# Side-chain swaps in a minibinder against Rubinisphaera ferredoxin

The target was a ferredoxin from Rubinisphaera.

Target sequence: MNRYTRLIAASQHCAITCEGSLLHAVSLGDAETTRRLRECVDVCLLCSKALARQSPFSLEIGCMCARVCDWCAERCALFSNSHLHVCTSACRDCVREWQELANSREEITL

Starting binder sequence: QSFAELPKKFGLVLKEMYEVTVELAKDMSDEEFLETAAEEYTTMAELAGSPELKELKEYFEKMAEAAKKAKSKEEFLKKMKEMLA

In silico complex, binder last:
């Protein structure tokens, strides 16, 4: 079983919710939100692929993905839209799963 | 909203998900893979709850059911790829 399974799932959930929010942001004409969502979708898709392959760069890619997700969540959290709330939550789950993974590197003993 | 708009709006996400799914399947048995796929696509359908995502929700629901009915991971992956065409 791939050790990145939870972060892969979180990255895919983030990409799906950000893609849905992107359609909404574009129709509302909010360029900054649209920009952040597009970058978040792209990095989450890259992250999920790299982790599925167990890339030697998985930790660097995962870290970058978490930073972009945090940046995207900051913008989306400014809206009182339930759709963007789901996106915000998914992005923050991605950050949390990355943090769990980064911490577990020091705890692998057996 | 028509069937024709699904590939246009969500094509990259769905194509990338297919590629990830293929990669993960390499290290899983048929039973393990199909159980995981059914659970994950059910979760994704729940995440796609807004009206703007109705077609995507229906796609995930169909894929969750396909995972429950498929006899092998190869059968499931073939159906997933056909849905993207």
């Amino acid at each position: 079983m791939n050790r990145y399974t939870r972060l892969i799932a979180a990255s895919q959930h983030c990409a799906i919710t950000c893609e849905g929010s992107l359609l909404h942001a574009v129709s509302l004409g909010d360029a900054e939100t649209t920009r952040r969502l597009r970058e978040c979708v792209d990095v989450c898709l890259l992250c999920s692929k790299a982790l599925a392959r167990q890339s030697p760069f998985s930790l660097e890619i995962g870290c970058m993905c978490a930073r972009v997700c945090d940046w995207c969540a900051e913008r989306c959290a400014l809206f009182s839209n339930s759709h963007l709330h789901v996106c915000t939550s998914a992005c923050r789950d991605c950050v949390r799963e990355w943090q769990e993974l980064a911490n577990s590197r020091e705890e692998i003993t057996l | 909203q028509s069937f024709a708009e699904l590939p246009k709006k969500f094509g990259l996400v769905l194509k990338e998900m297919y590629e990830v799914t293929v990669e993960l399947a390499k290290d899983m048995s048929d039973e393990e893979f199909l159980e995981t796929a059914a659970e994950e696509y059910t979760t994704m359908a729940e995440l796609a709850g807004s009206p703007e995502l109705k077609e995507l929700k229906e796609y995930f629901e169909k894929m969750a059911e396909a995972a429950k009915k498929a006899k092998s991971k190869e059968e499931f992956l073939k159906k997933m790829k056909e849905m993207l065409a």

Every structure and every verdict on binding below came from a computed prediction, and none from a measurement.

1. When Met17→Glu was modeled in the binder, the complex with the target was greatly destabilized. Met17, in the binder's first helix, had rested against Ile16 in a helix of the target. With glutamate there, no reliable binding arrangement emerged, so there were no new contacts to inspect. A plausible reading is that a charged group, which is costly to strip of water, was a poor neighbor for the hydrocarbon side chain of an isoleucine. The starting design remained the running best.

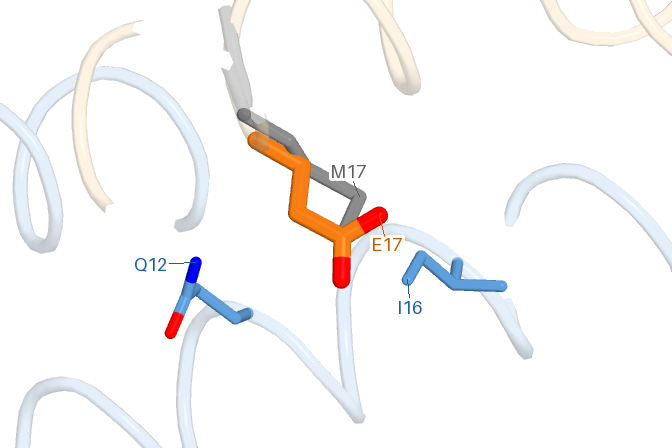
Met17→Glu beside target Gln12 and Ile16, with the old side chain in gray, the new one in orange and the target's residues in blue. Dashes in these pictures mark polar contacts in a single prediction; the description keeps to bonds found in a majority of the models.

2. Leu24→Phe/Leu53→Phe, compared with the running best, produced much looser predicted binding. Leu24, in the first helix, had lain against target Ile8 and Ala52, whereas the phenylalanine met Thr5 and Ile8. At loop position 53, the binder traded contact with target Gly20 for contact with Val86. Elsewhere, binder Glu40 lost its hydrogen bond to target His13, and binder Met44 lost touch with target Gln12. Those losses suggest that the added bulk disturbed the seating of the second helix, though neither swap could be blamed individually. Both were dropped.

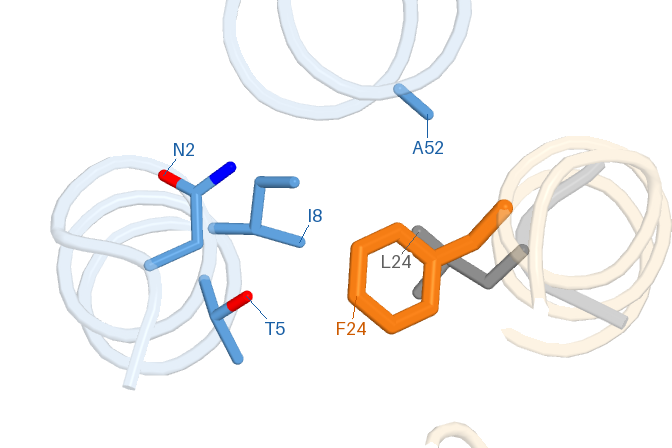
Leu24→Phe with target Asn2, Thr5, Ile8 and Ala52.

3. With Met17→Phe/Glu32→Leu, the binder was predicted to hold the target more firmly. Where Met17 had reached only target Ile16, Phe17 also lay against Gln12 and Leu45. In the second helix, Glu32 had only grazed target Met1, and Leu32 settled against it. Both swaps brought nonpolar surface to nonpolar partners, and the broad, flat ring seemed well shaped to span the space between Ile16 and Leu45. This variant alone could not apportion the credit. Both swaps were carried forward in the new running best.

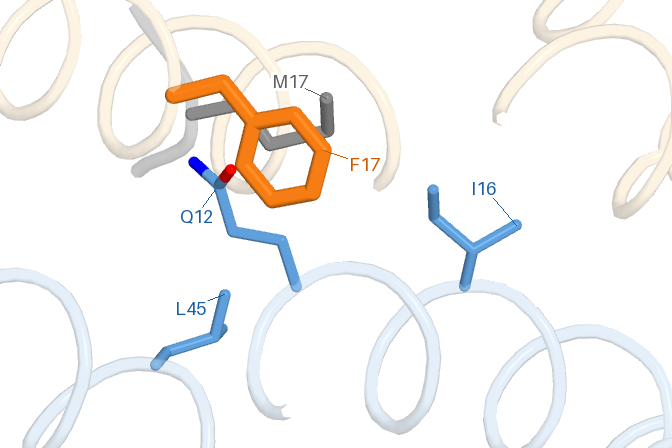
Met17→Phe with target Gln12, Ile16 and Leu45.

4. What the Glu74→Lys variant did to predicted binding, relative to the running best, was essentially nothing. Position 74 lay in the binder's fourth helix, and neither side chain made a lasting contact with the target. Even a reversal of charge can pass unnoticed when the residue has no partner across the interface. Glu74 was retained.

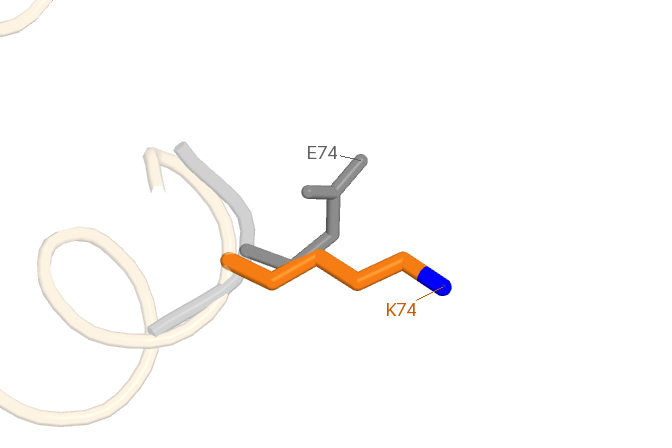
Glu74→Lys, with no target residue close enough to be drawn.

5. When Phe17→Gln was modeled, the stability of the complex was about the same. Glutamine gave up the ring's contacts with target Ile16 and Leu45 and only brushed Gln12, and the binder shifted on the target. Binder Val13 now met target Ala15, while binder Thr43 and Met44 met target Ala9. In exchange, binder Glu16 lost its salt bridge to target Lys49, and binder Val20 and Glu23 came away from target Ser48 and Ala52, respectively. The new contacts may have offset the lost ones, so a level outcome did not mean that glutamine had done the ring's job. Phe17 stayed.

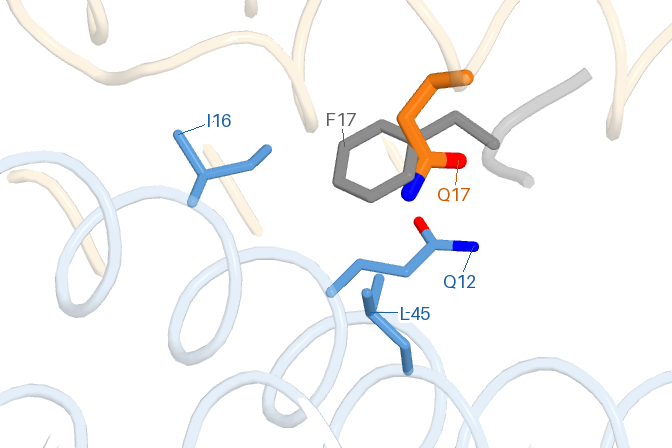
Phe17→Gln with target Gln12, Ile16 and Leu45.

6. Thr43→His in the binder produced far looser predicted binding than the running best. Thr43, in the second helix, had made only glancing contact with target His13, and the histidine variant could not be placed on the target with any confidence. Perhaps the larger, rigid ring found no room beside His13, but without a trustworthy structure that remained a guess. A residue that contributes little contact can still sit where a replacement does harm. The swap was discarded.

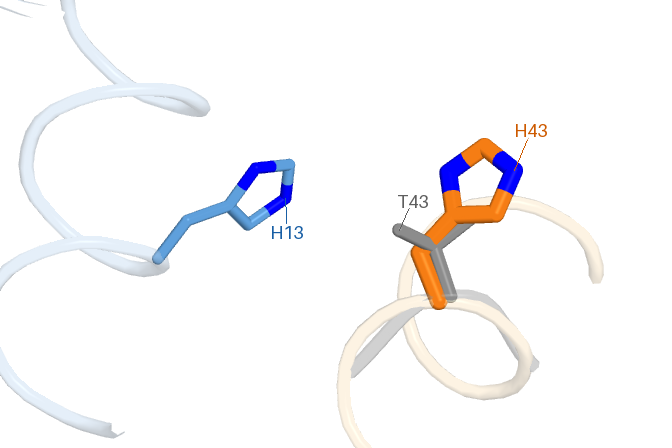
Thr43→His near target His13, with the variant laid onto the earlier design's pose.

7. With Thr43→Ser/Leu53→Ala, the binder held the target less firmly in the prediction. Both swaps shortened a side chain. Ser43 lost threonine's light touch on target His13, and Ala53 no longer reached target Gly20. Glycine has no side chain, so a partner must extend all the way to the backbone to cover it, which leucine could do from the binder's loop. Lost coverage was a likely cause, although the two swaps were not tested separately. Neither was kept.

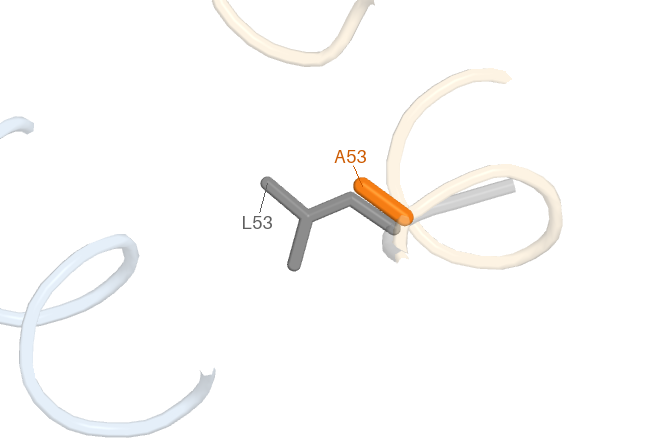
Leu53→Ala, with the old binder laid onto the new pose and no target residue close enough to be drawn.

8. The Phe17→Trp/Leu24→Val variant sharply reduced predicted binding relative to the running best. Although larger than phenylalanine, Trp17 kept only the contact with target Gln12 and lost Ile16 and Leu45. Leu24, which in the running best lay against target Asn2 and Ile8, gave way to a valine that just skimmed Ile8 and Ala52. The first helix thus loosened at both sites, apparently through an awkward fit at one and a short reach at the other. This variant could not show which mattered more, and the running best stood.

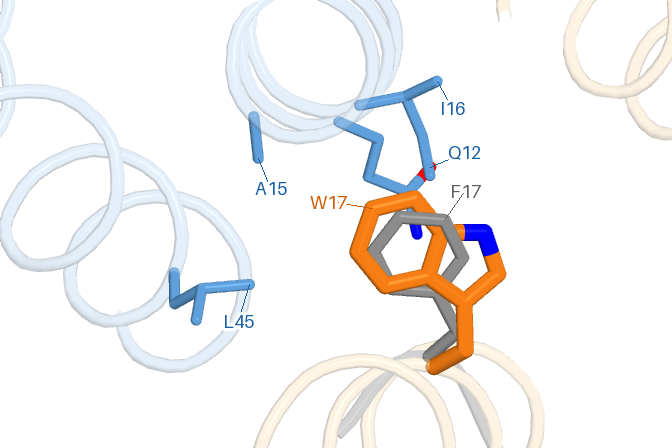
Phe17→Trp with target Gln12, Ala15, Ile16 and Leu45.

9. When Phe17→Tyr was modeled, the complex was destabilized. Tyrosine kept the ring's contacts with target Gln12, Ile16 and Leu45, and it added a hydrogen bond to the backbone of Gln12, so the contacts alone did not explain the loss. One possibility is that the hydroxyl paid more for leaving water, or for crowding its neighbors, than the bond returned. An extra hydrogen bond is not automatically a gain. Phe17 was retained.

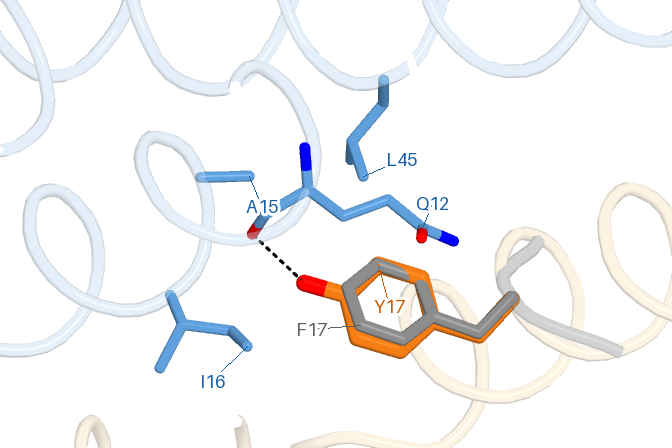
Phe17→Tyr with target Gln12, Ala15, Ile16 and Leu45.

10. Leu47→Ile, compared with the running best, produced tighter predicted binding. Leu47, in the second helix, had rested on target His13 and Thr17. Isoleucine kept His13 but exchanged Thr17 for Ile16, the residue already touched by binder Phe17. A salt bridge also appeared between binder Glu19 and target Lys49. Leucine and isoleucine are the same size and differ in where they branch, so the gain probably came from shape, with nonpolar surface now directed at a more hydrophobic partner. Ile47 joined the running best.

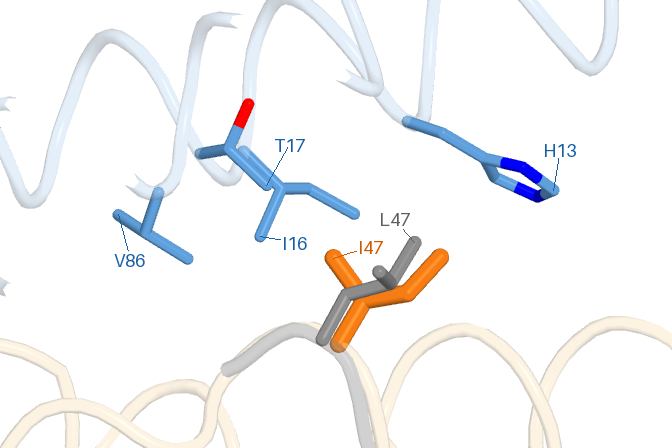
Leu47→Ile with target His13, Ile16, Thr17 and Val86.

11. With Leu24→Val, the binder was predicted to hold the target about as firmly as before. Leu24 had been touching target Asn2 and Ala52, and the shorter valine made only faint contact with Ile8 and Ala52. Meanwhile, binder Asp27 gained a hydrogen bond to target Gln54, and binder Pro51 came against target His83, which may have compensated. Since valine was tolerated here, tryptophan became the likelier cause of the loss in variant 8, although that variant had lacked Ile47. Leu24 stayed.

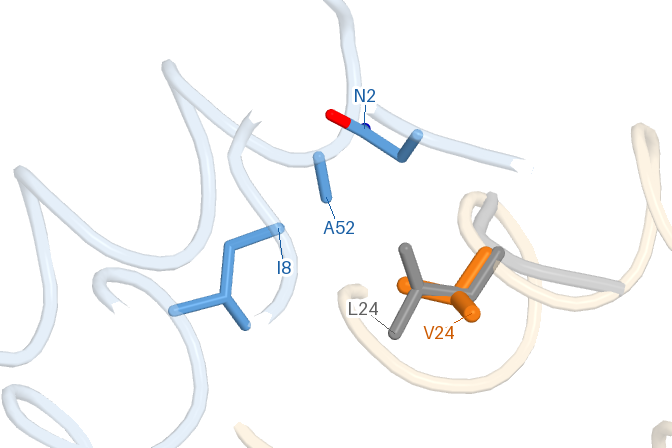
Leu24→Val with target Asn2, Ile8 and Ala52.

12. What Glu19→Leu in the binder did to predicted binding was next to nothing. Glu19, in the first helix, had both lain against target Lys49 and formed a salt bridge with it. Leucine kept the contact without the charge pairing, presumably by resting along the hydrocarbon part of the lysine. Salt bridges near water often yield little net benefit, and this one seemed dispensable. That also made it a less likely explanation for the gain in variant 10. The running best kept Glu19.

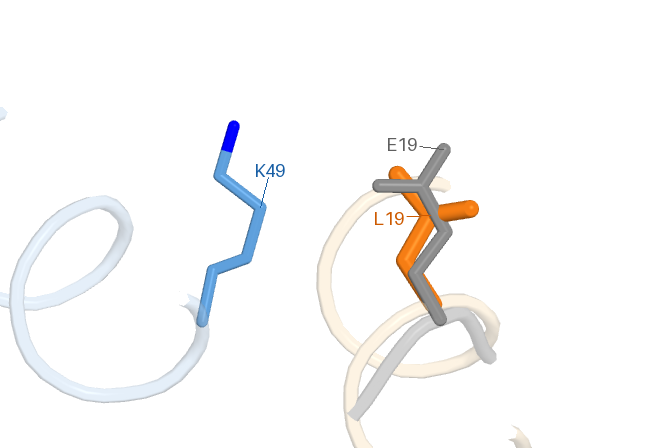
Binder Glu19→Leu with target Lys49.

13. When Phe17→Met was modeled, the complex was strongly destabilized. This swap restored the starting residue while leaving Leu32 and Ile47 in place. Methionine again reached only target Ile16, losing Gln12 and Leu45. Binder Met44 gained contact with target His13, but Ile47 came off target Ile16 and the salt bridge from binder Glu19 to target Lys49 disappeared. The ring therefore mattered in its own right, perhaps partly by steadying neighboring contacts, and it probably supplied much of the gain in variant 3. Phe17 was kept.

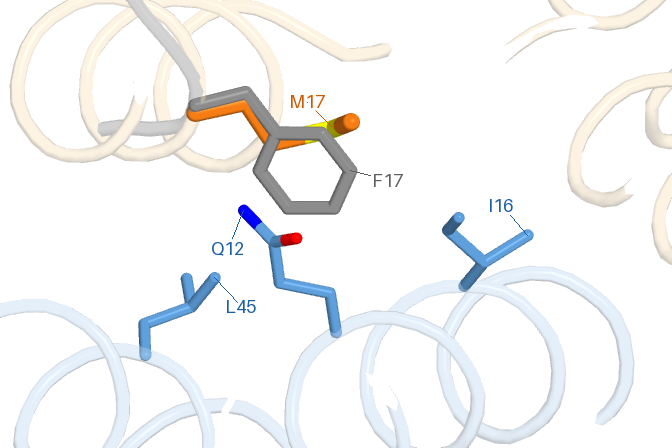
Phe17→Met with target Gln12, Ile16 and Leu45.

14. Val13→Ile in the binder produced tighter predicted binding than the running best. Val13, one helical turn from Phe17, had scarcely reached target Leu45. Isoleucine, longer by one carbon, sat against both Leu45 and Glu19 of the target. The small extension probably filled a gap beside the phenylalanine while preserving valine's branched, nonpolar character. Ile13 was carried forward.

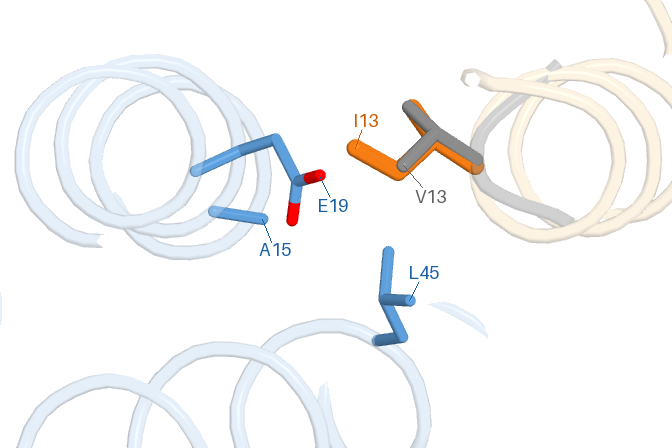
Val13→Ile with target Ala15, Glu19 and Leu45.

15. With Phe17→Arg/Met28→Lys, the binder was predicted to hold the target far less firmly. Phe17 had lain against target Gln12, Ile16 and Leu45, while Met28, in the loop after the first helix, had only brushed target Met1. The variant yielded no dependable bound structure. Arginine put a charge beside nonpolar residues, as glutamate had in variant 1, which made it the stronger suspect, but a contribution from Lys28 could not be excluded. Both swaps were dropped.

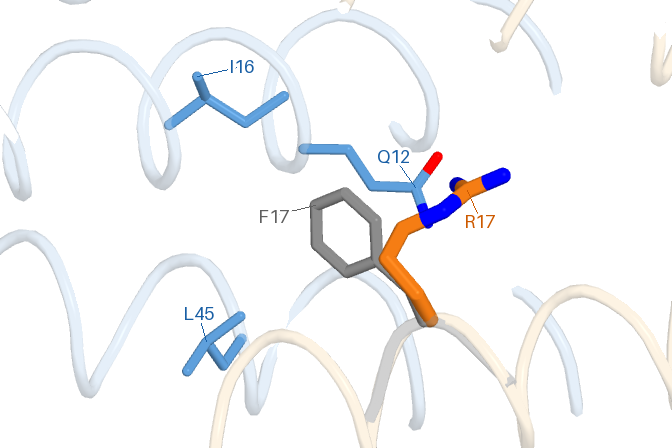
Phe17→Arg near target Gln12, Ile16 and Leu45, with the variant laid onto the earlier design's pose.

16. The Phe17→Trp variant greatly reduced predicted binding relative to the running best. Tryptophan touched target Gln12 and Ile16 but missed Leu45, and binder Met44 lost its contact with target Gln12. With no accompanying swap, the loss could be assigned to tryptophan, in agreement with variant 8. Its fused rings were probably too bulky to lie as phenylalanine did. The running best was unchanged.

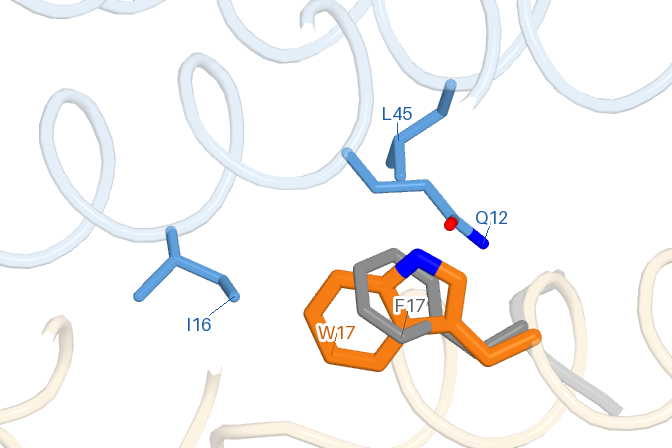
Phe17→Trp with target Gln12, Ile16 and Leu45.

The best design overall was variant 14, which carried Val13→Ile/Met17→Phe/Glu32→Leu/Leu47→Ile. It was predicted to bind far better than the starting design, and its interface was modeled with confidence.

Final binder sequence: QSFAELPKKFGLILKEFYEVTVELAKDMSDELFLETAAEEYTTMAEIAGSPELKELKEYFEKMAEAAKKAKSKEEFLKKMKEMLA

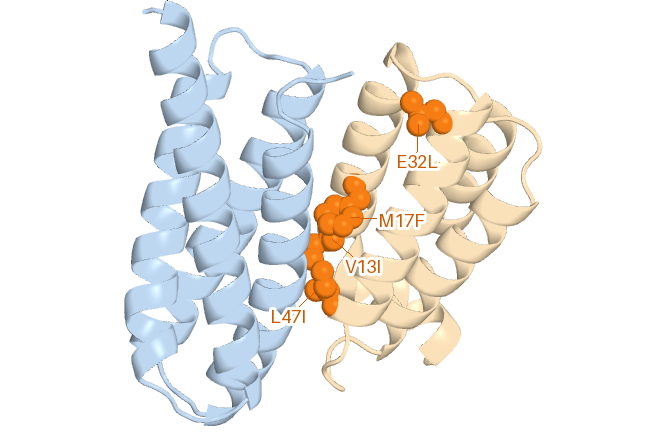
The whole final complex, with the target in pale blue, the binder in pale orange and the side chains that differ from the start as orange spheres.

The predictions favored a binder that closely covered target Ile16 and Leu45 with nonpolar side chains of the right shape. Phenylalanine at binder position 17 bridged those residues and Gln12. Isoleucine at 13 added cover on Leu45, and isoleucine at 47 joined binder Met44, Leu53 and Phe60 around Ile16. Around this center, binder Glu40 hydrogen-bonded to target His13, binder Glu16 paired with target Lys49, and binder Val20 and Glu23 met the target's stretch from Ser48 to Arg53, though none of these was swapped. Leu32 was never tested alone and made no steady contact in the final model. The binder tolerated valine at 24, leucine at 19 and lysine at 74.

At binder position 17, the predictions argued against charge, against the larger tyrosine and tryptophan, and against a return to methionine, while glutamine broke even only with a shifted pose. They also disfavored histidine at 43 and, less certainly because the swaps came in pairs, making Leu53 either larger or smaller. What they favored on this target was a plain phenyl ring at the center, flanked by branched aliphatic side chains just long enough to reach their partners.